The target is a CoA transferase from Actinomycetes: MNAVSPQSTAPLHGLTVIDLSLTTPGAYASVFLADAGADVIMIEPPTGNPMRKVTGWPALARGKKSVTLDLRRDTGLARLHDLLRDADVLITTSRPAVLERMGLTPGQLAELNPRLVSASITGWGTT

The starting nanobody, numbered sequentially along its chain: QVQLQESGGGLVQAGGSLRLSCAASGITSSLYLWAWYRQTPGKQRERIAIIISVGIINYVDSVKGRFTISRDDAKNTMYLQMNSLIPEDTAVYYCNLFVKSGSGYANFWGRGTQVTVSS

This is the structural model for those sequences.
């Protein structure tokens, strides 16, 4: 009911995005989604997102929530999977082999949450 | 300046199909979001389908499985294929383009096209 909340009237209002990006192109894509009104949850490793050292990090983090999960441990992966069950979009920048080890192949994602849309971001020239 | 032009609306019997098009001129950005909205008299405009430059597509439940959004980047055109139409789909359909422009964003709307589904 907030009269001045731009995210409540934005094109992606009501959508939840899980952001696994660890590279700048992925982060720019997820910032665009946050600026368009999506609820973007950035997943960070325990040591923090490596992009925190990049000049301009505040612009890459704009509008995102942060959750720390250790995806090297089964408990961290299980919690990631729980977040994905309720999400609309997953943004990844990892190679397919890494996604397979995390239980995030297309088949596994479809079984986990059939409505989840996954986007793999490899660079600005990828469409 | 970006301008949007919708086409493909009209009258169709229930169970029929229509394909809406929205052509844009002047797009130069690699980050964009296309959407279709619809509005019936007395109700607020409803977002029904989106397609984002990074490959994300989403639908509201009421049209999922019946409507398909797509794009042709070479023609700067977005489409909405509408199958299995029902009288409740009767509305004015608007295309919308949200695009990154410099350090900010720009939001463009078409004029709308009427779709009427007769029982």
């Amino acid at each position: 009911m907030n009269a001045v909340s731009p995210q409540s009237t934005a094109p992606l209002h009501g959508l939840t995005v899980i952001d696994l990006s660890l590279t700048t192109p992925g982060a720019y894509a997820s910032v665009f989604l946050a600026d368009a009104g999506a609820d973007v949850i950035m997943i960070e490793p325990p040591t923090g997102n490596p992009m925190r050292k990049v000049t301009g990090w505040p612009a890459l983090a704009r509008g995102k929530k942060s959750v720390t999960l250790d995806l090297r441990r089964d408990t961290g992966l299980a919690r990631l999977h729980d977040l994905l069950r309720d999400a609309d979009v997953l943004i990844t920048t990892s190679r397919p082999a890494v996604l397979e080890r995390m239980g995030l192949t297309p088949g596994q994602l479809a079984e986990l949450n059939p409505r989840l849309v996954s986007a793999s971001i490899t660079g600005w020239g990828t469409t | 300046q970006v301008q949007l032009q919708e086409s493909g609306g009209g009258l169709v019997q229930a169970g029929g199909s229509l394909r809406l098009s929205c052509a844009a001129s002047g797009i130069t950005s690699s980050l964009y979001l296309w959407a279709w909205y619809r509005q019936t008299p007395g109700k607020q405009r409803e977002r029904i389908a989106i397609i984002i430059s990074v490959g994300i597509i989403n639908y509201v439940d009421s049209v999922k499985g019946r409507f398909t959004i797509s794009r042709d980047d070479a023609k700067n055109t977005m489409y909405l294929q509408m199958n299995s139409l029902i009288p409740e789909d009767t509305a004015v359909y608007y295309c919308n383009l949200f695009v990154k422009s410099g350090s900010g964003y720009a939001n463009f709307w078409g004029r709308g096209t009427q779709v009427t589904v007769s029982s």

All structures and effects on binding described here are computed predictions, not laboratory measurements.

## Candidate 1

What does S30→D + Y105→N do, given that binder S30 has no lasting target contact and Y105 lies against target F32 and D35, hydrogen-bonding to the latter?

The pair is predicted to improve binding and becomes the running best. N105 keeps the hydrogen bond but leaves F32, as does binder I52; D30 stays unengaged. A small polar group may suffice beside D35, though neither mutation is tested alone.

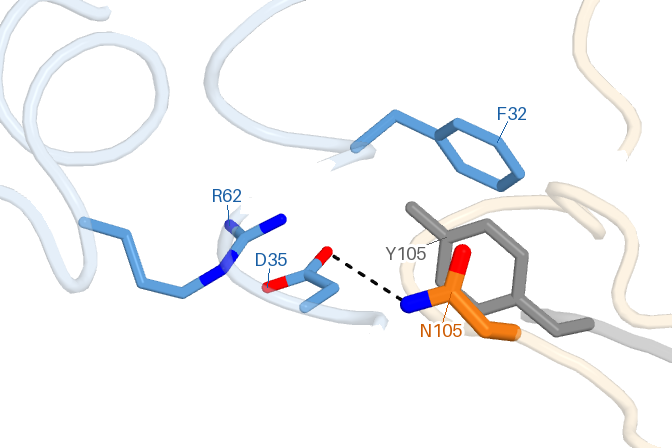
Y105→N beside target F32, D35 and R62, with the old side chain gray, the new orange and target residues blue. These views use one predicted model apiece and draw its polar contacts as dashes; a bond that most other predictions lack is treated as absent in the text.

## Candidate 2

Binder F98 touches target P11, F32, D35 and A36, while K100 meets target Y28 and F32 near the similarly charged R62. How does F98→W + K100→R fare?

It is predicted to impair binding. R100 trades its packing for a salt bridge to D35, which W98 no longer touches. The charge pair apparently cannot repay the lost packing.

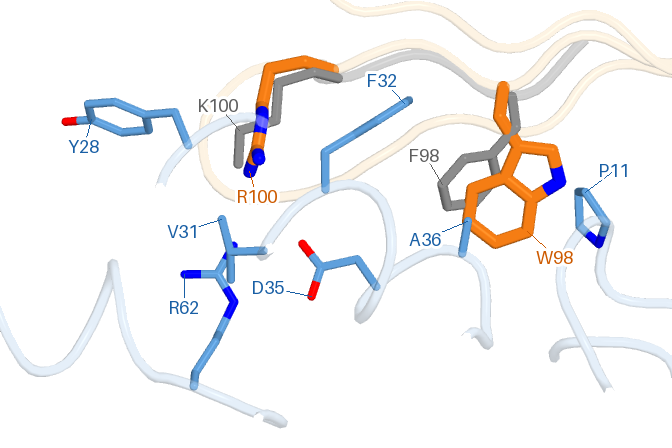
F98→W + K100→R with target P11, Y28, F32, D35 and R62.

## Candidate 3

What about L33→I + F98→H, changing that same ring along with a leucine that rests on target P11, L12 and F32?

The prediction is impaired binding. I33 keeps those partners, but the nanobody shifts, H98 leaves target D35, and binder N105 loses its hydrogen bond. Altered branching or a more polar ring may suit this greasy patch poorly.

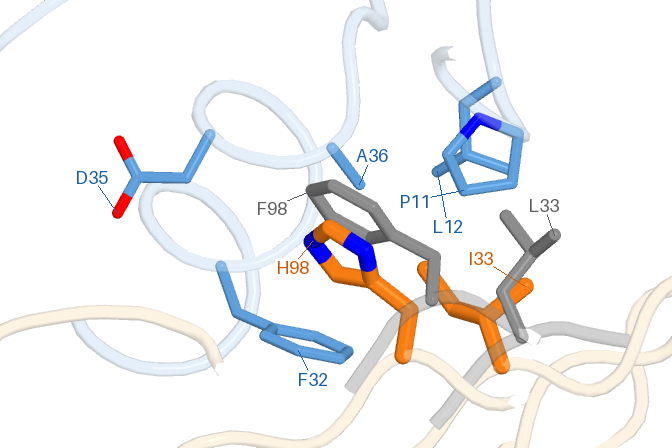
L33→I + F98→H with target P11, L12, F32 and D35.

## Candidate 4

Binder L31 contacts target Y28 and F32, and N105 bonds to target D35. Where does L31→F + N105→Y lead?

These mutations are predicted to impair binding. Both rings keep the old contacts, and binder Y105 and I52 regain F32 while K100 loses it, suggesting competition for room there.

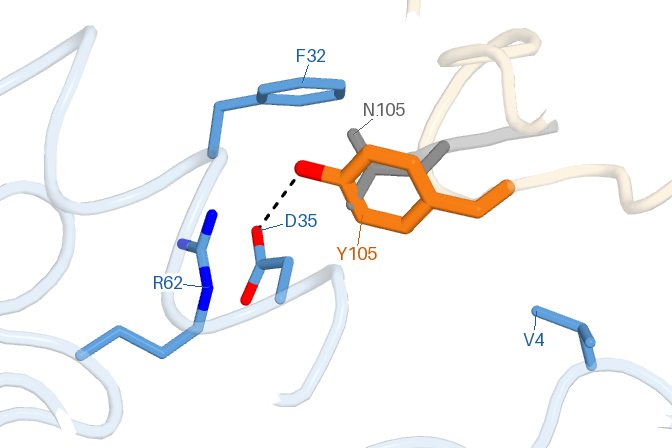
N105→Y with target F32, D35 and R62.

## Candidate 5

What follows from Y32→L + I56→W, when binder Y32 only grazes target F32 and I56 sits on the target's strand residues V89, V117 and A119?

Predicted binding is greatly impaired. L32 remains peripheral, W56 retains only V89, and binder I52 loses target L33. Tryptophan is probably too bulky for this spot.

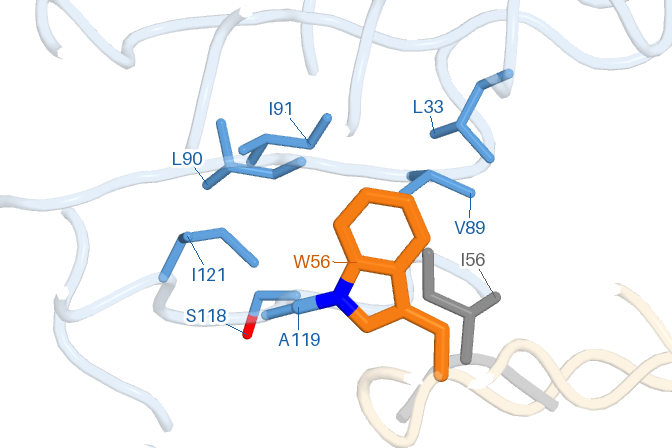
I56→W with target L33, V89 and A119.

## Candidate 6

Binder I52 leans on target L12 and L33. How does I52→V + I56→F, which also revisits the strand contact, compare?

Predicted binding is about unchanged, and the running best stays. V52 merely brushes target F32 and L33, while F56 reaches target L15, D88, V89 and V117. One change may offset the other.

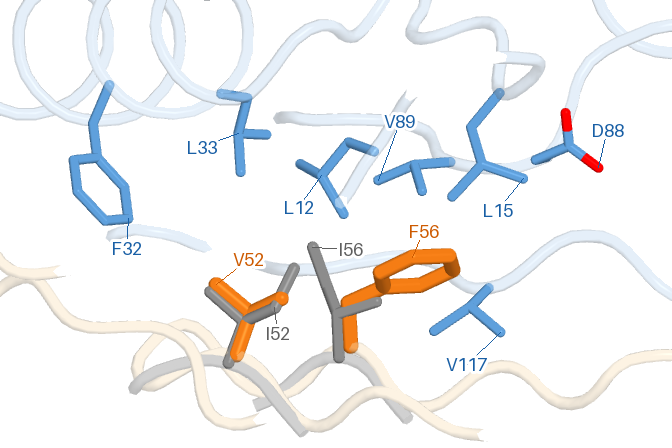
I52→V + I56→F with target L12, L15, L33, V89 and V117.

## Candidate 7

What if I56→V + F98→L shrinks the side chains facing the target's strands and its P11 patch?

The combination is predicted to impair binding. V56 loses target A119, L98 holds only target A36, and binder N105 loses its hydrogen bond. New contacts elsewhere, including binder S103's backbone bond to target R62, seem insufficient to replace these.

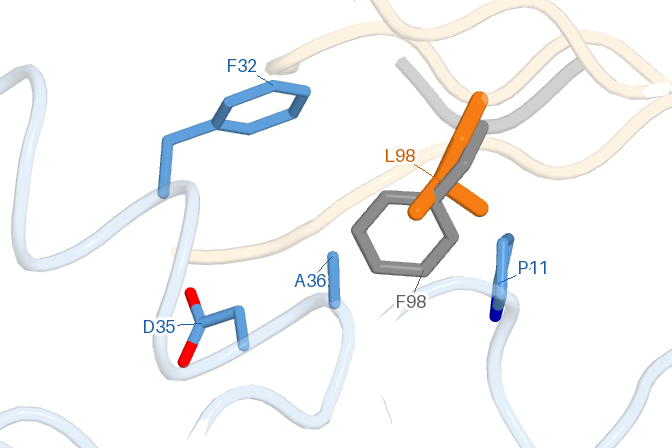
F98→L with target P11, F32, D35 and A36.

## Candidate 8

Binder L33 and F98 share target P11 and F32. What happens when L33→F + F98→I moves the ring between them?

This is predicted to impair binding severely. The nanobody finds no reliable placement, so there are no contacts to explain the result.

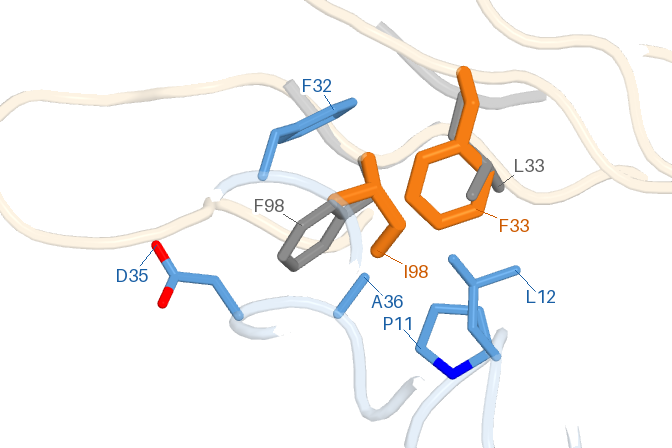
L33→F + F98→I with target P11, L12 and F32.

## Candidate 9

Binder N58 skims target L15. What comes of N58→Q + F98→L, which again replaces the ring over target P11 and F32?

Binding is predicted to be impaired. Q58 bonds to the backbone of target D88 and touches V117, but L98 leaves target D35 and binder N105 loses its bond there. Those losses may outweigh the gains.

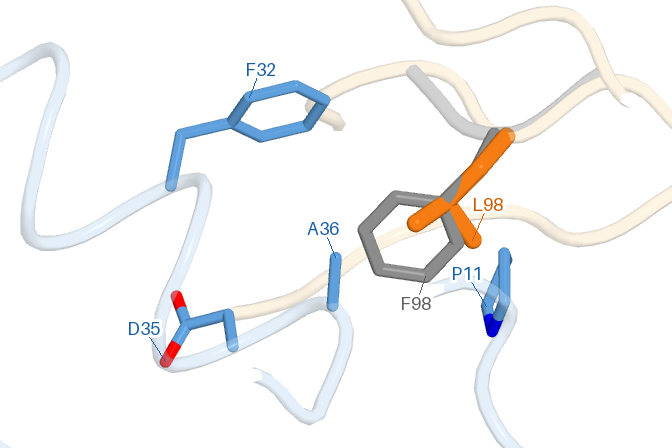
F98→L with target P11, F32, D35 and A36.

## Candidate 10

And F98→Y + S101→E, adding a hydroxyl to that ring and a charge where the binder makes no regular contact?

The prediction is essentially level, so neither mutation is kept. Y98 preserves the ring's contacts and bonds to the backbone of target D35; E101 stays free. The new bond may only repay the cost of shedding water.

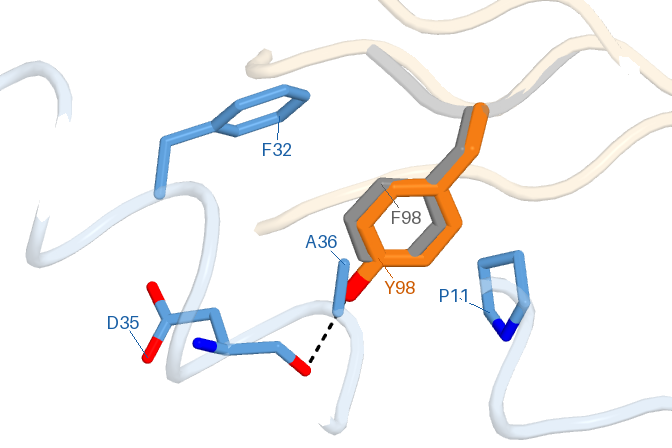
F98→Y with target P11, F32, D35 and A36.

## Candidate 11

Binder N107 scarcely reaches target V4. What does F98→V + N107→W bring, with valine replacing the ring on the P11 patch?

It is predicted to impair binding. V98 loses target D35 and A36, W107 finds no stable partner, and binder N105 loses its hydrogen bond. Gains elsewhere, including a salt bridge from binder K100 to D35, apparently fall short.

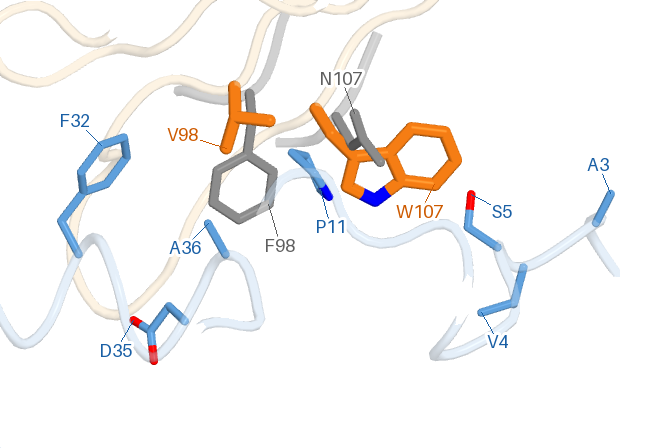
F98→V + N107→W with target V4, P11, F32 and D35.

## Candidate 12

How does the same valine do in F98→V + V99→W, where binder V99 lightly brushes target F32?

Predicted binding hardly moves, and the running best stands. V98 keeps only target P11, and W99 remains marginal. Binder N105 trades its hydrogen bond for contact with F32, and S103 bonds to target R62. The contacts do not explain why losing the ring is tolerated here.

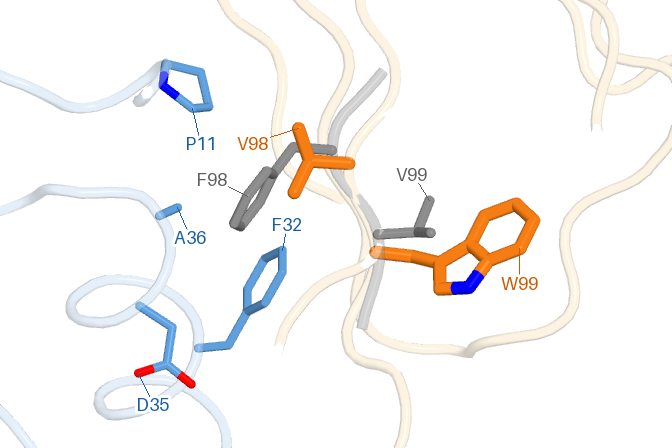
F98→V + V99→W with target P11, F32, D35 and A36.

## Candidate 13

With binder L31 against target Y28 and F32, and Y32 just grazing F32, what does L31→M + Y32→W do?

Together they are predicted to improve binding, and both carry forward. M31 adds target W124 in this model, while W32 still hardly engages. Flexible methionine may fit better among the aromatic rings, although either mutation could be responsible.

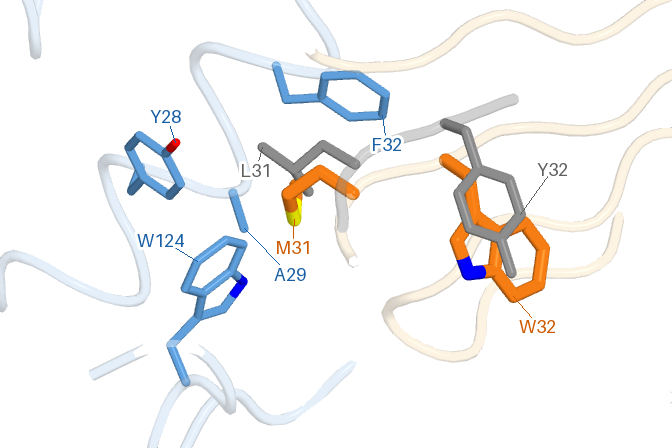
L31→M + Y32→W with target Y28, A29, F32 and W124.

## Candidate 14

Binder V54 touches target I121, and N58 lies at the fringe of target L15 and R115. What should we expect from V54→I + N58→L?

The pair is predicted to improve binding greatly and becomes the running best. I54 spans target A29, A119 and I121, and L58 settles on target V117. Together they probably bury more of the hydrophobic strand surface.

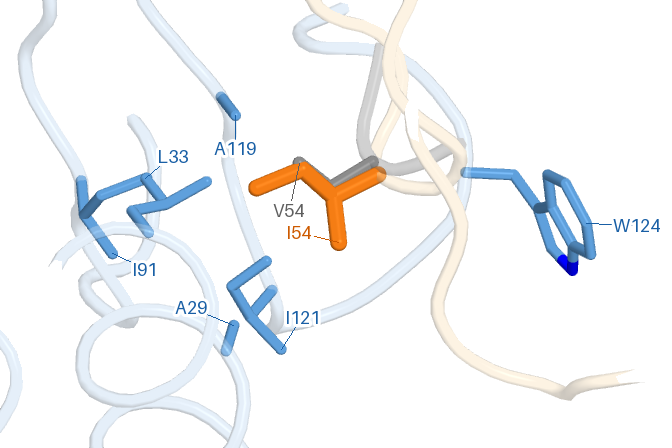
V54→I with target A29, A119 and I121.

## Candidate 15

Binder L58 now covers target V117, while K100 lies on target Y28 and F32 near positive R62. What is the effect of L58→K + K100→F?

Impaired binding is predicted. K58 adds target D88 and a bond to R115's backbone, and F100 adds target V31 and R62, but binder I50 loses target L12. Placing a charge against V117 may cost more than these additions return.

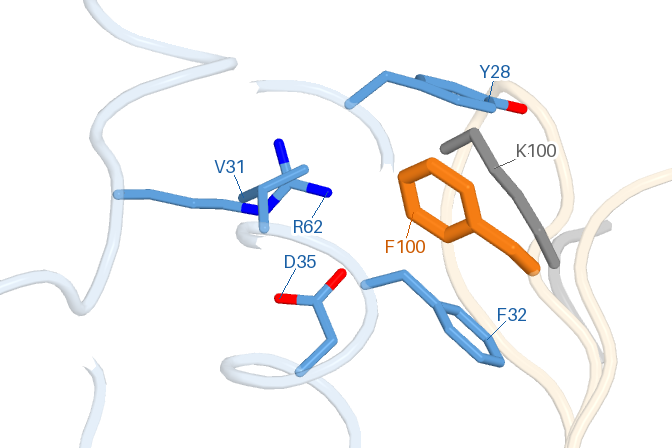
K100→F with target Y28, V31, F32 and R62.

## Candidate 16

What about I50→Y + I57→M, where binder I50 rests on target L12 and I57 only skirts target V117?

These are predicted to impair binding sharply. Both positions keep their contacts, but binder R47 loses target L15 and I54 loses target A29. The larger tyrosine may disturb the surrounding fit.

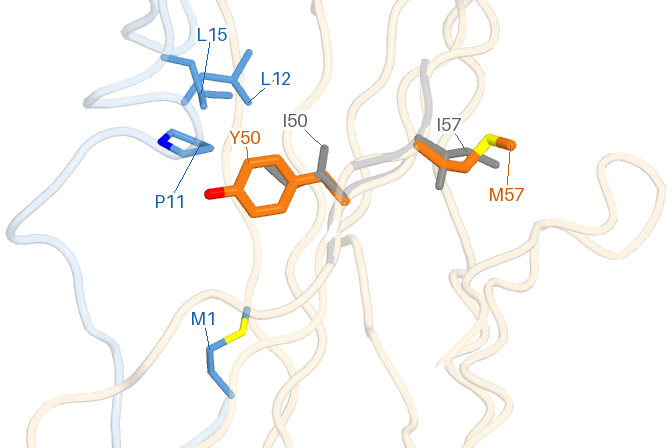
I50→Y + I57→M with target P11, L12 and L15.

## Candidate 17

Binder I52 meets target L12 and L33, and L58 meets target V117. How does I52→L + L58→G turn out?

Predicted binding is heavily impaired. L52 only brushes target L33, G58 has no lasting contact, and binder I50 loses L12. Changed branching and a missing side chain likely leave gaps.

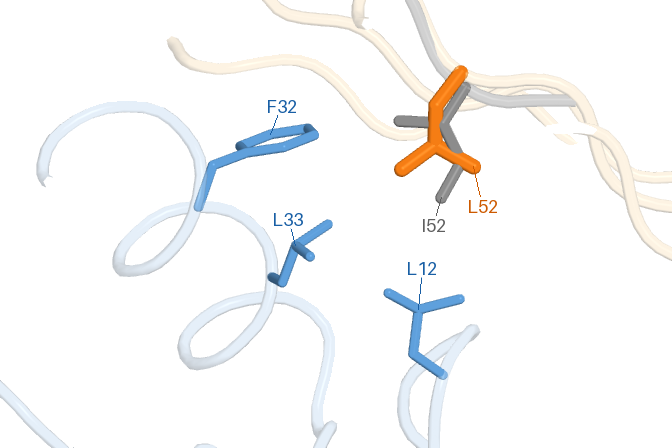
I52→L with target L12, F32 and L33.

## What this target wants

The overall best is candidate 14: QVQLQESGGGLVQAGGSLRLSCAASGITSDMWLWAWYRQTPGKQRERIAIIISIGIILYVDSVKGRFTISRDDAKNTMYLQMNSLIPEDTAVYYCNLFVKSGSGNANFWGRGTQVTVSS

It carries S30→D + L31→M + Y32→W + V54→I + N58→L + Y105→N and is predicted to bind far better than the start, with a confidently modelled interface.

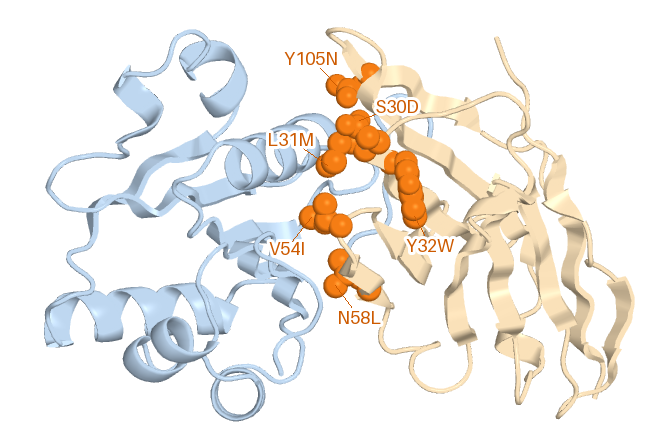
The final complex, with the target pale blue, the binder pale orange and changed side chains as orange spheres.

The predictions favor a broad, closely fitted hydrophobic face. Medium aliphatic side chains suit CDR2: binder I50 and I52 cover target L12, while I54, I56 and L58 cover the target's strands at V89, V117, A119 and I121. Around target F32, they favor binder M31, L33 and K100, with phenylalanine or tyrosine at 98. Hydrogen bonds come from binder R47 to the backbone of target P11 and H13, and from binder N105 to target D35.

Because mutations come in pairs, individual blame remains uncertain. Still, the predictions argue against aromatic rings at binder positions 33 and 50, tryptophan at 56, stripping the packing at 52 and 58, and most replacements of F98. An extra polar contact rarely appears to make up for lost hydrophobic fit.